Q: What surface of the target does the binder cover?

A: A largely helical face of a DUF59 domain-containing protein from Chloroflexota, where nonpolar side chains lie among charged ones. Structures and outcomes here are all computed, so each effect on binding is a judgment from how a modelled interface scores, not a measurement.

Q: These are the starting sequences.

Target: MDRDQLQKDVIKRLQSVIDPETGVDIVRMRLIQDITIDDEGNICYVFKPSSPLCPIAVPLALSIMRAISEVPGIMRQKIEVKEYSQAEALTELLQNLFKI

Binder: PISIVEKLLEAKNGSASEQAEKRKELLEELMDQFLKDSKKAKKYKKKIAREFEEFIKNKGNSSESVEELFHMMLHKLFKIYVELKEQN

This is the structural model for those sequences.
Amino acid sequence: MDRDQLQKDVIKRLQSVIDPETGVDIVRMRLIQDITIDDEGNICYVFKPSSPLCPIAVPLALSIMRAISEVPGIMRQKIEVKEYSQAEALTELLQNLFKI
Amino acid sequence: PISIVEKLLEAKNGSASEQAEKRKELLEELMDQFLKDSKKAKKYKKKIAREFEEFIKNKGNSSESVEELFHMMLHKLFKIYVELKEQN
Repeated sequence: MDRDQLQKDVIKRLQSVIDPETGVDIVRMRLIQDITIDDEGNICYVFKPSSPLCPIAVPLALSIMRAISEVPGIMRQKIEVKEYSQAEALTELLQNLFKI
Repeated sequence: PISIVEKLLEAKNGSASEQAEKRKELLEELMDQFLKDSKKAKKYKKKIAREFEEFIKNKGNSSESVEELFHMMLHKLFKIYVELKEQN
């Protein structure tokens, strides 16, 4: 597996995810950070909403998760939310979605 | 068993009516997982389901509007989840 190519594919796919409040893709806005991918196609990454009180954090996180799941070679995801007022609760909820 | 992510992908297919039905089913599954079986949680589940059906009836004429309504209901579910978690 070419992990560098897979990471580039993930970033390209994430560029299609647009923040509806700004009209700018989330990669340019730096909402996704610390991407790591292992040899089995497991991806870990950090989602930093645009503000601590972002009103669209949940639907935006789900759009990100869907976009990443569509990248060939990605098998499992682990999202962590940071710099958000309910970061721990949202991280827990989103990570439970992957366990099913 | 199909993961929630796979169900999200499947919910994009079909007519707006078919997408709304799949989004409703996914919402119900998420409520069962995150709100549990408490008496208070059952009240919230009924409220969320009723609100989703009402919004779909009034505004669910396209796949885009169905997705927007689904995201709004997920946000409400999250707020309730946080509220119930804080009461533990």

Each design mutates the binder of the incumbent, the best so far. What about E29→L in helix 2, which has no steady contact, with H75→I in helix 4, which grazes target P55 and V58?

A: A predicted gain, and both are kept. I75 rests on target P59, while L29 makes no steady contact. Isoleucine plausibly suits the nonpolar proline ring, though neither mutation is tested alone.

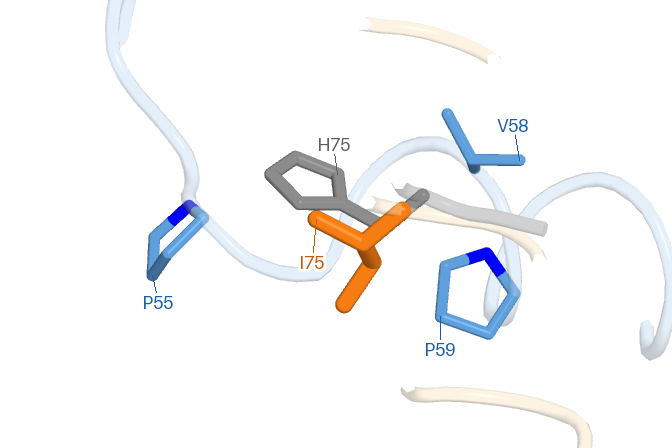
H75→I near target P55, V58 and P59, with the old side chain gray, the new one orange and target residues blue. Here and below, any dashes link polar atoms that lie close in one sampled model; the description keeps to bonds found in a majority of the models.

Q: What about L9→R in helix 1 and E67→W in helix 4? L9 lies against target E70, and E67 forms a salt bridge with target R66.

A: The pair is expected to hurt, so the incumbent stays. R9 only brushes E70, and W67 lies against R66 while binder E64 takes over the salt bridge. Binder V5 loses target F98, so a displaced helix 1 may be the cost.

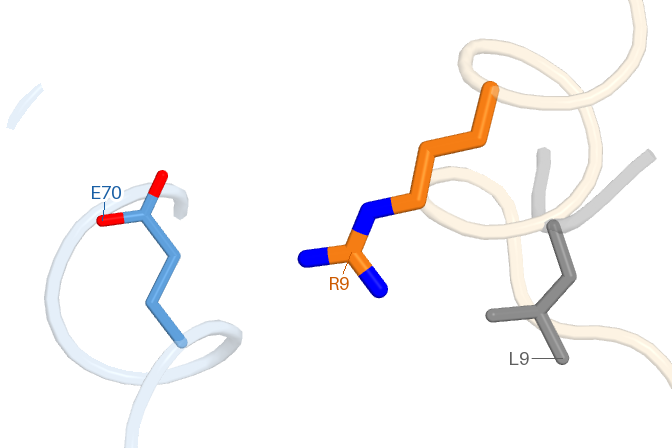
L9→R beside target E70, with the old binder laid onto the new pose.

Q: And V5→M, H71→N and Y81→F? V5 touches target F98, H71 touches P59, and Y81, in helix 4, contacts A89 and L93 and hydrogen-bonds to E92.

A: This design is superior by the score and becomes the incumbent. M5 reaches target M65, S69 and F98, with a backbone hydrogen bond to L97. N71 keeps P59, and F81 keeps its neighbors without the hydrogen bond. Methionine's longer reach is a plausible contributor.

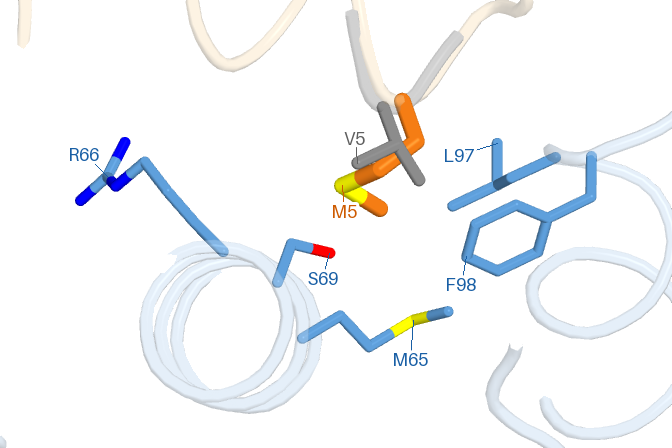
V5→M among target M65, R66, S69, L97 and F98.

Q: How do P1→N, I2→R, L9→G and L77→N fare? P1 and I2 skim target I100, L9 meets R66, S69 and E70, and L77 grazes L93.

A: They bring a large predicted loss and are dropped. No reliable binding arrangement emerges. Glycine removes a contacting side chain and may loosen helix 1, but the blame cannot be assigned.

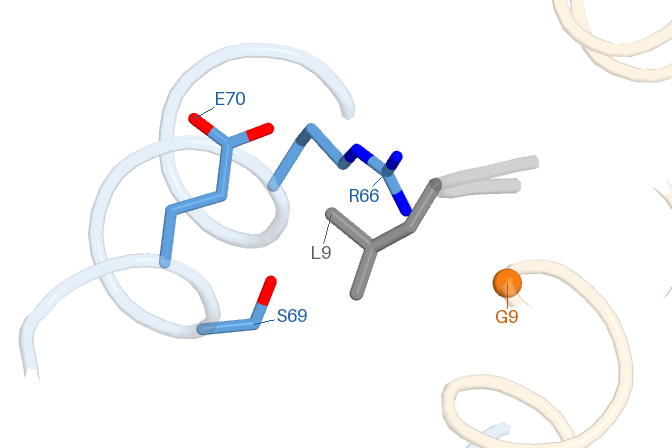
L9→G by target R66, S69 and E70.

Q: Consider M5→Q, Q33→L, E67→S and F78→V. M5 spans target M65, S69 and F98, Q33 hydrogen-bonds to N96's backbone, E67 pairs with R66, and F78, in helix 4, contacts V58, Q86, A89 and L90.

A: The predicted effect is strongly negative, and the incumbent stands. The binder's placement becomes uncertain, perhaps because nonpolar packing and polar bonds are stripped together.

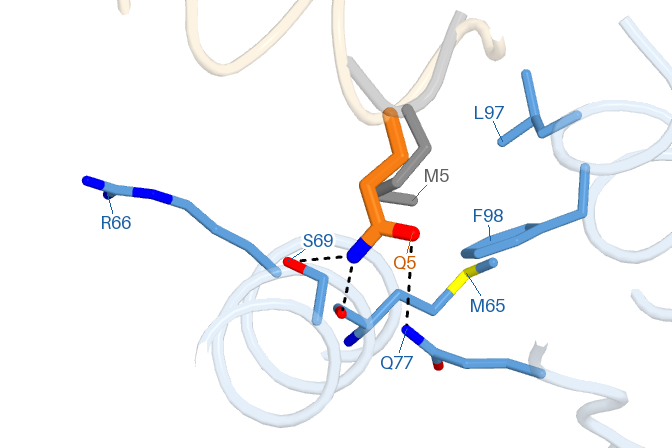
M5→Q near target M65, R66, S69, Q77, L97 and F98.

Q: What of M5→E, L9→E and F34→Y? M5 and L9 cover target M65, R66, S69, E70 and F98, while F34, in helix 2, touches L93 and N96.

A: The design is far inferior by the score and is set aside, with no dependable pose. Glutamate is probably costly to bury against F98, and could be repelled by E70.

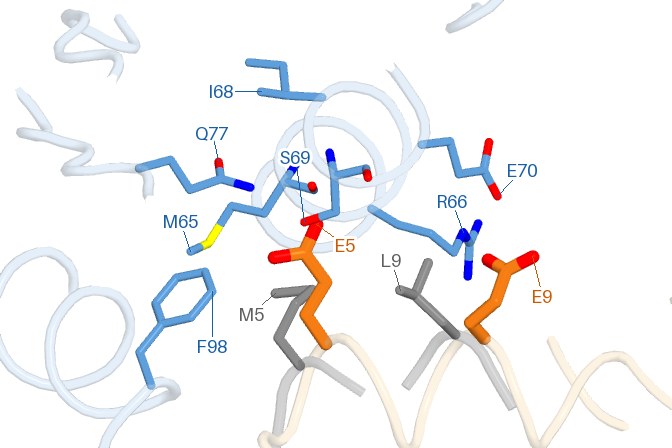
M5→E and L9→E near target M65, R66, S69, E70 and F98, overlaid on the earlier pose.

Q: And P1→Y, F78→V and K85→H? P1 skims target I100, F78 sits among V58, Q86, A89 and L90, and K85 touches A89 and forms a salt bridge with E92.

A: These are expected to hurt badly, and none is kept. The model cannot place the binder with confidence. Valine may underfill the ring's space, and mostly neutral histidine is a weak partner for glutamate.

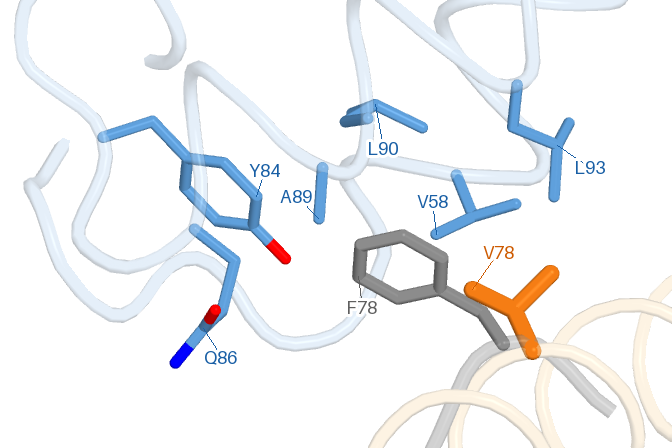
F78→V among target V58, Y84, Q86, A89, L90 and L93, overlaid on the earlier pose.

Q: What happens with L8→Q, F34→W, N71→H and L74→A? L8 contacts target L62 and R66, F34 contacts L93 and N96, N71 meets P59, and L74 meets V58 and L62.

A: A predicted loss leaves the incumbent in place. Q8 hydrogen-bonds to L62's backbone, W34 retains only L93, and H71 still meets P59. A74 hardly reaches V58 and L62, so thinner nonpolar packing may contribute.

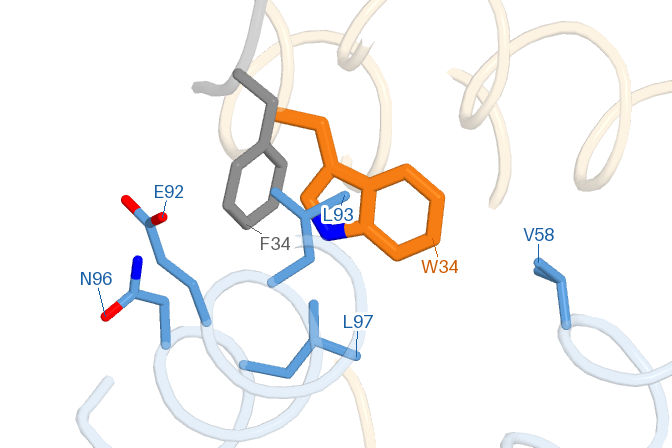
F34→W near target V58, E92, L93, N96 and L97.

Q: How about L9→A, F81→K, V82→A and K85→Y? L9 touches target R66, S69 and E70, F81 covers A89, E92 and L93, V82 touches Q86, and K85 pairs with E92.

A: The predicted effect is heavily negative, so they are discarded. No trustworthy pose remains. Lysine could in principle pair with E92, but presumably replaces the ring poorly over A89 and L93.

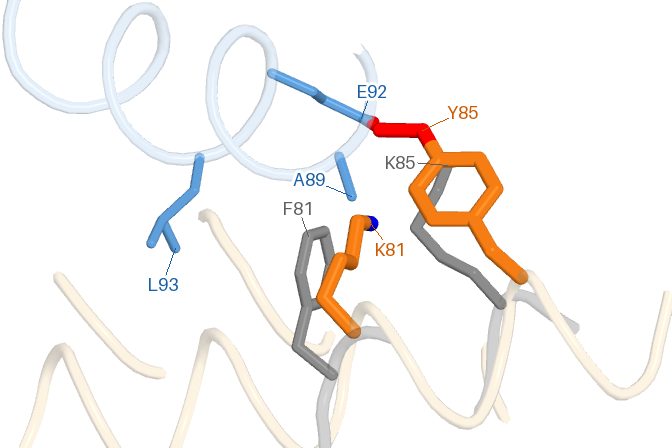
F81→K and K85→Y by target A89, E92 and L93.

Q: What does Q33→R do alone? Q33, in helix 2, hydrogen-bonds to the backbone of target N96.

A: It is expected to help and joins the incumbent. R33 bonds to the backbone of target N96, K99 and I100. Arginine's length and multiple hydrogen-bond donors probably suit the exposed backbone oxygens at the end of the target's chain.

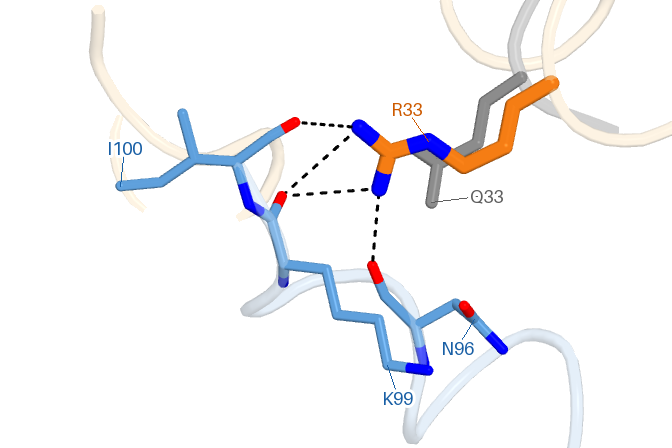
Q33→R with target N96, K99 and I100.

Q: And K12→L alone? K12, in helix 1, has no steady target contact in the incumbent.

A: That is a large predicted loss, and lysine stays. L12 settles against target R66, while binder M5 loses L97 and binder R33 loses its bond to I100. These contacts hardly explain so large a drop, though removing a positive charge near target E70 might matter.

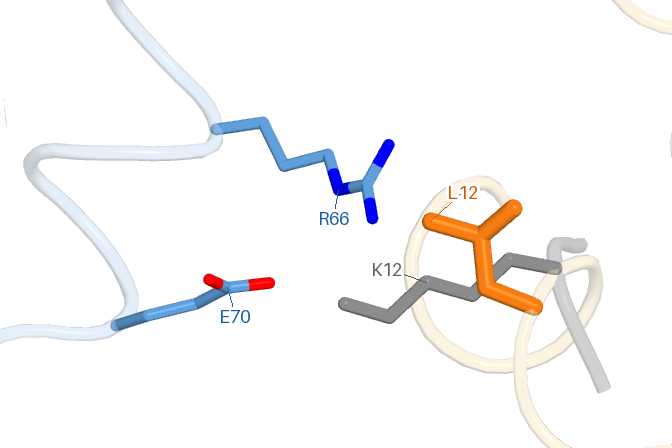
K12→L near target R66 and E70.

Q: What about L9→V, L30→M, F34→A and N88→Q? L9 contacts target R66 and S69, L30 grazes L97, F34 contacts L93 and N96, and terminal N88 has no steady partner.

A: The result is superior by the score and becomes the incumbent. V9 meets target E70, M30 reaches L62 and L97, A34 only brushes L93 and L97, and Q88 stays free. Binder I4 gains target F98. Removing the ring may make room for methionine, but no mutation is isolated.

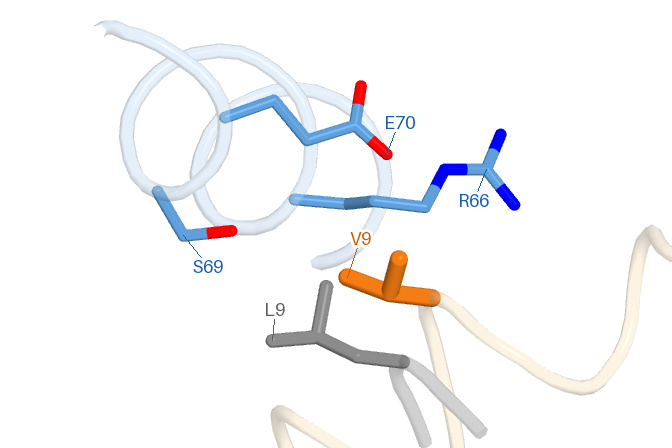
L9→V by target R66, S69 and E70.

Q: Consider R23→D, E67→K and E86→D. R23 sits near the like-charged target R66, E67 skims that same residue, and E86 has no steady contact.

A: The predicted effect is negative, so the incumbent holds. D23 only grazes R66, and K67 and D86 find no steady partner. Binder M5 loses target M65, and binder V82 loses Q86. Easing one repulsion may be offset by bringing lysine near R66.

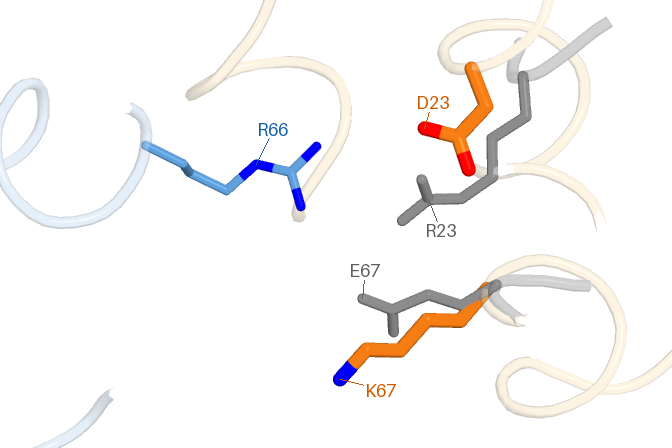
R23→D and E67→K around target R66.

Q: How do I4→V, F81→I and K85→E fare? I4 rests on target L97 and F98, F81 covers A89, E92 and L93, and K85 forms a salt bridge with E92.

A: They are expected to hurt greatly and are rejected, with the pose left uncertain. Glutamate likely turns attraction to E92 into repulsion, while the smaller side chains cover less surface.

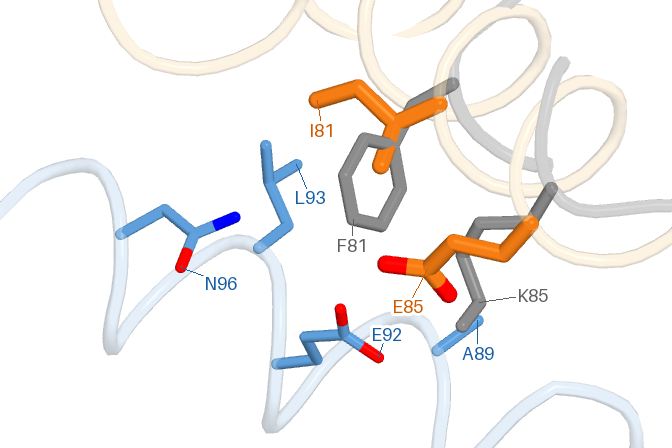
F81→I and K85→E near target A89, E92, L93 and N96, overlaid on the earlier pose.

Q: And I4→L with F78→R? I4 touches target L97 and F98, and F78 nestles among V58, Y84, Q86, A89, L90 and L93.

A: This design is far inferior by the score and is not kept. It has no convincing pose. A charge in that mostly nonpolar pocket is the likelier cause, although I4→L is not tested separately.

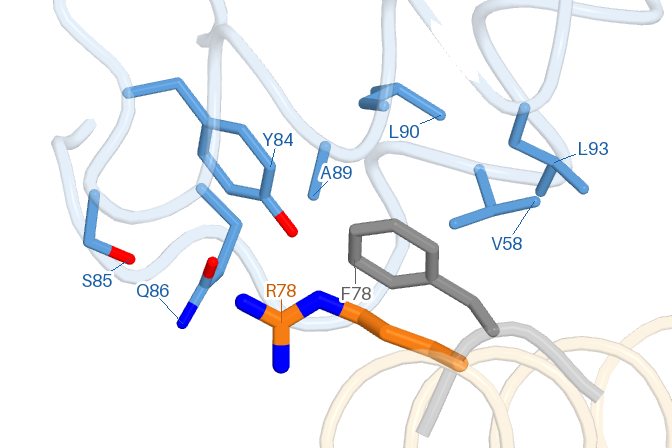
F78→R among target V58, Y84, Q86, A89, L90 and L93, overlaid on the earlier pose.

Q: What of I4→E, A34→D, L74→F and F78→Y? I4 touches target L97 and F98, A34 skims L93 and L97, L74 meets P59 and L62, and F78 occupies its pocket.

A: A large predicted loss keeps the incumbent unchanged, and the binder's position is unresolved. The acids would face nonpolar residues, and the larger side chains may crowd the interface.

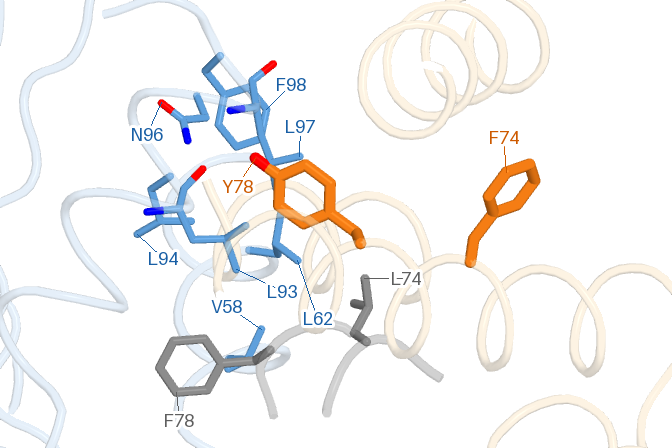
F78→Y and L74→F near target V58, L62, L93, L97 and F98, overlaid on the earlier pose.

Q: Which design is best overall?

A: The one completed by L9→V, L30→M, F34→A and N88→Q. It is far superior to the start by the score, with a confidently predicted interface.

Final binder: PISIMEKLVEAKNGSASEQAEKRKELLELMMDRALKDSKKAKKYKKKIAREFEEFIKNKGNSSESVEELFNMMLIKLFKIFVELKEQQ

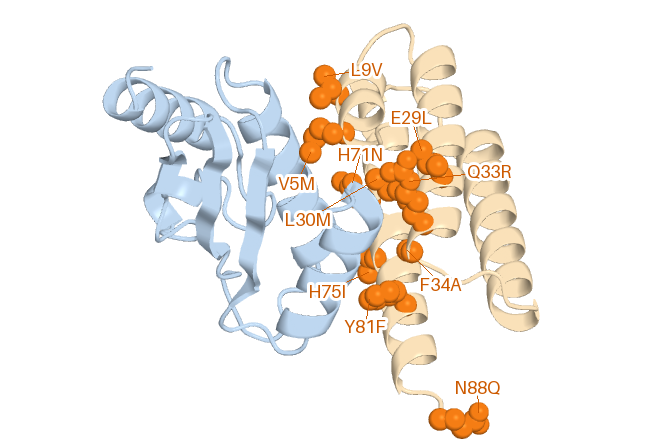
The whole final complex, with the target pale blue, the binder pale orange and side chains that differ from the start as orange spheres.

Q: What does this target want from a binder?

A: The predictions favor broad nonpolar packing. On helix 4, that means F78 in the pocket around target V58, L90 and L93, F81 over A89 and L93, and aliphatic L74 and I75 against P59. On helices 1 and 2, binder I4, M5, L8 and M30 cover target L62, M65, L97 and F98.

Around that core they favor positive side chains: binder R33 at the target's terminal backbone, K85 beside target E92, and K12, which forms a salt bridge with target E70 in the final model. Only the preferences at 12 and 33 rest on single mutations.

They disfavor leucine at binder position 12 and, on the evidence of combined mutations, charges at 4, 5, 78 or 81, smaller side chains at 74 or 78, and giving up the lysine at 85.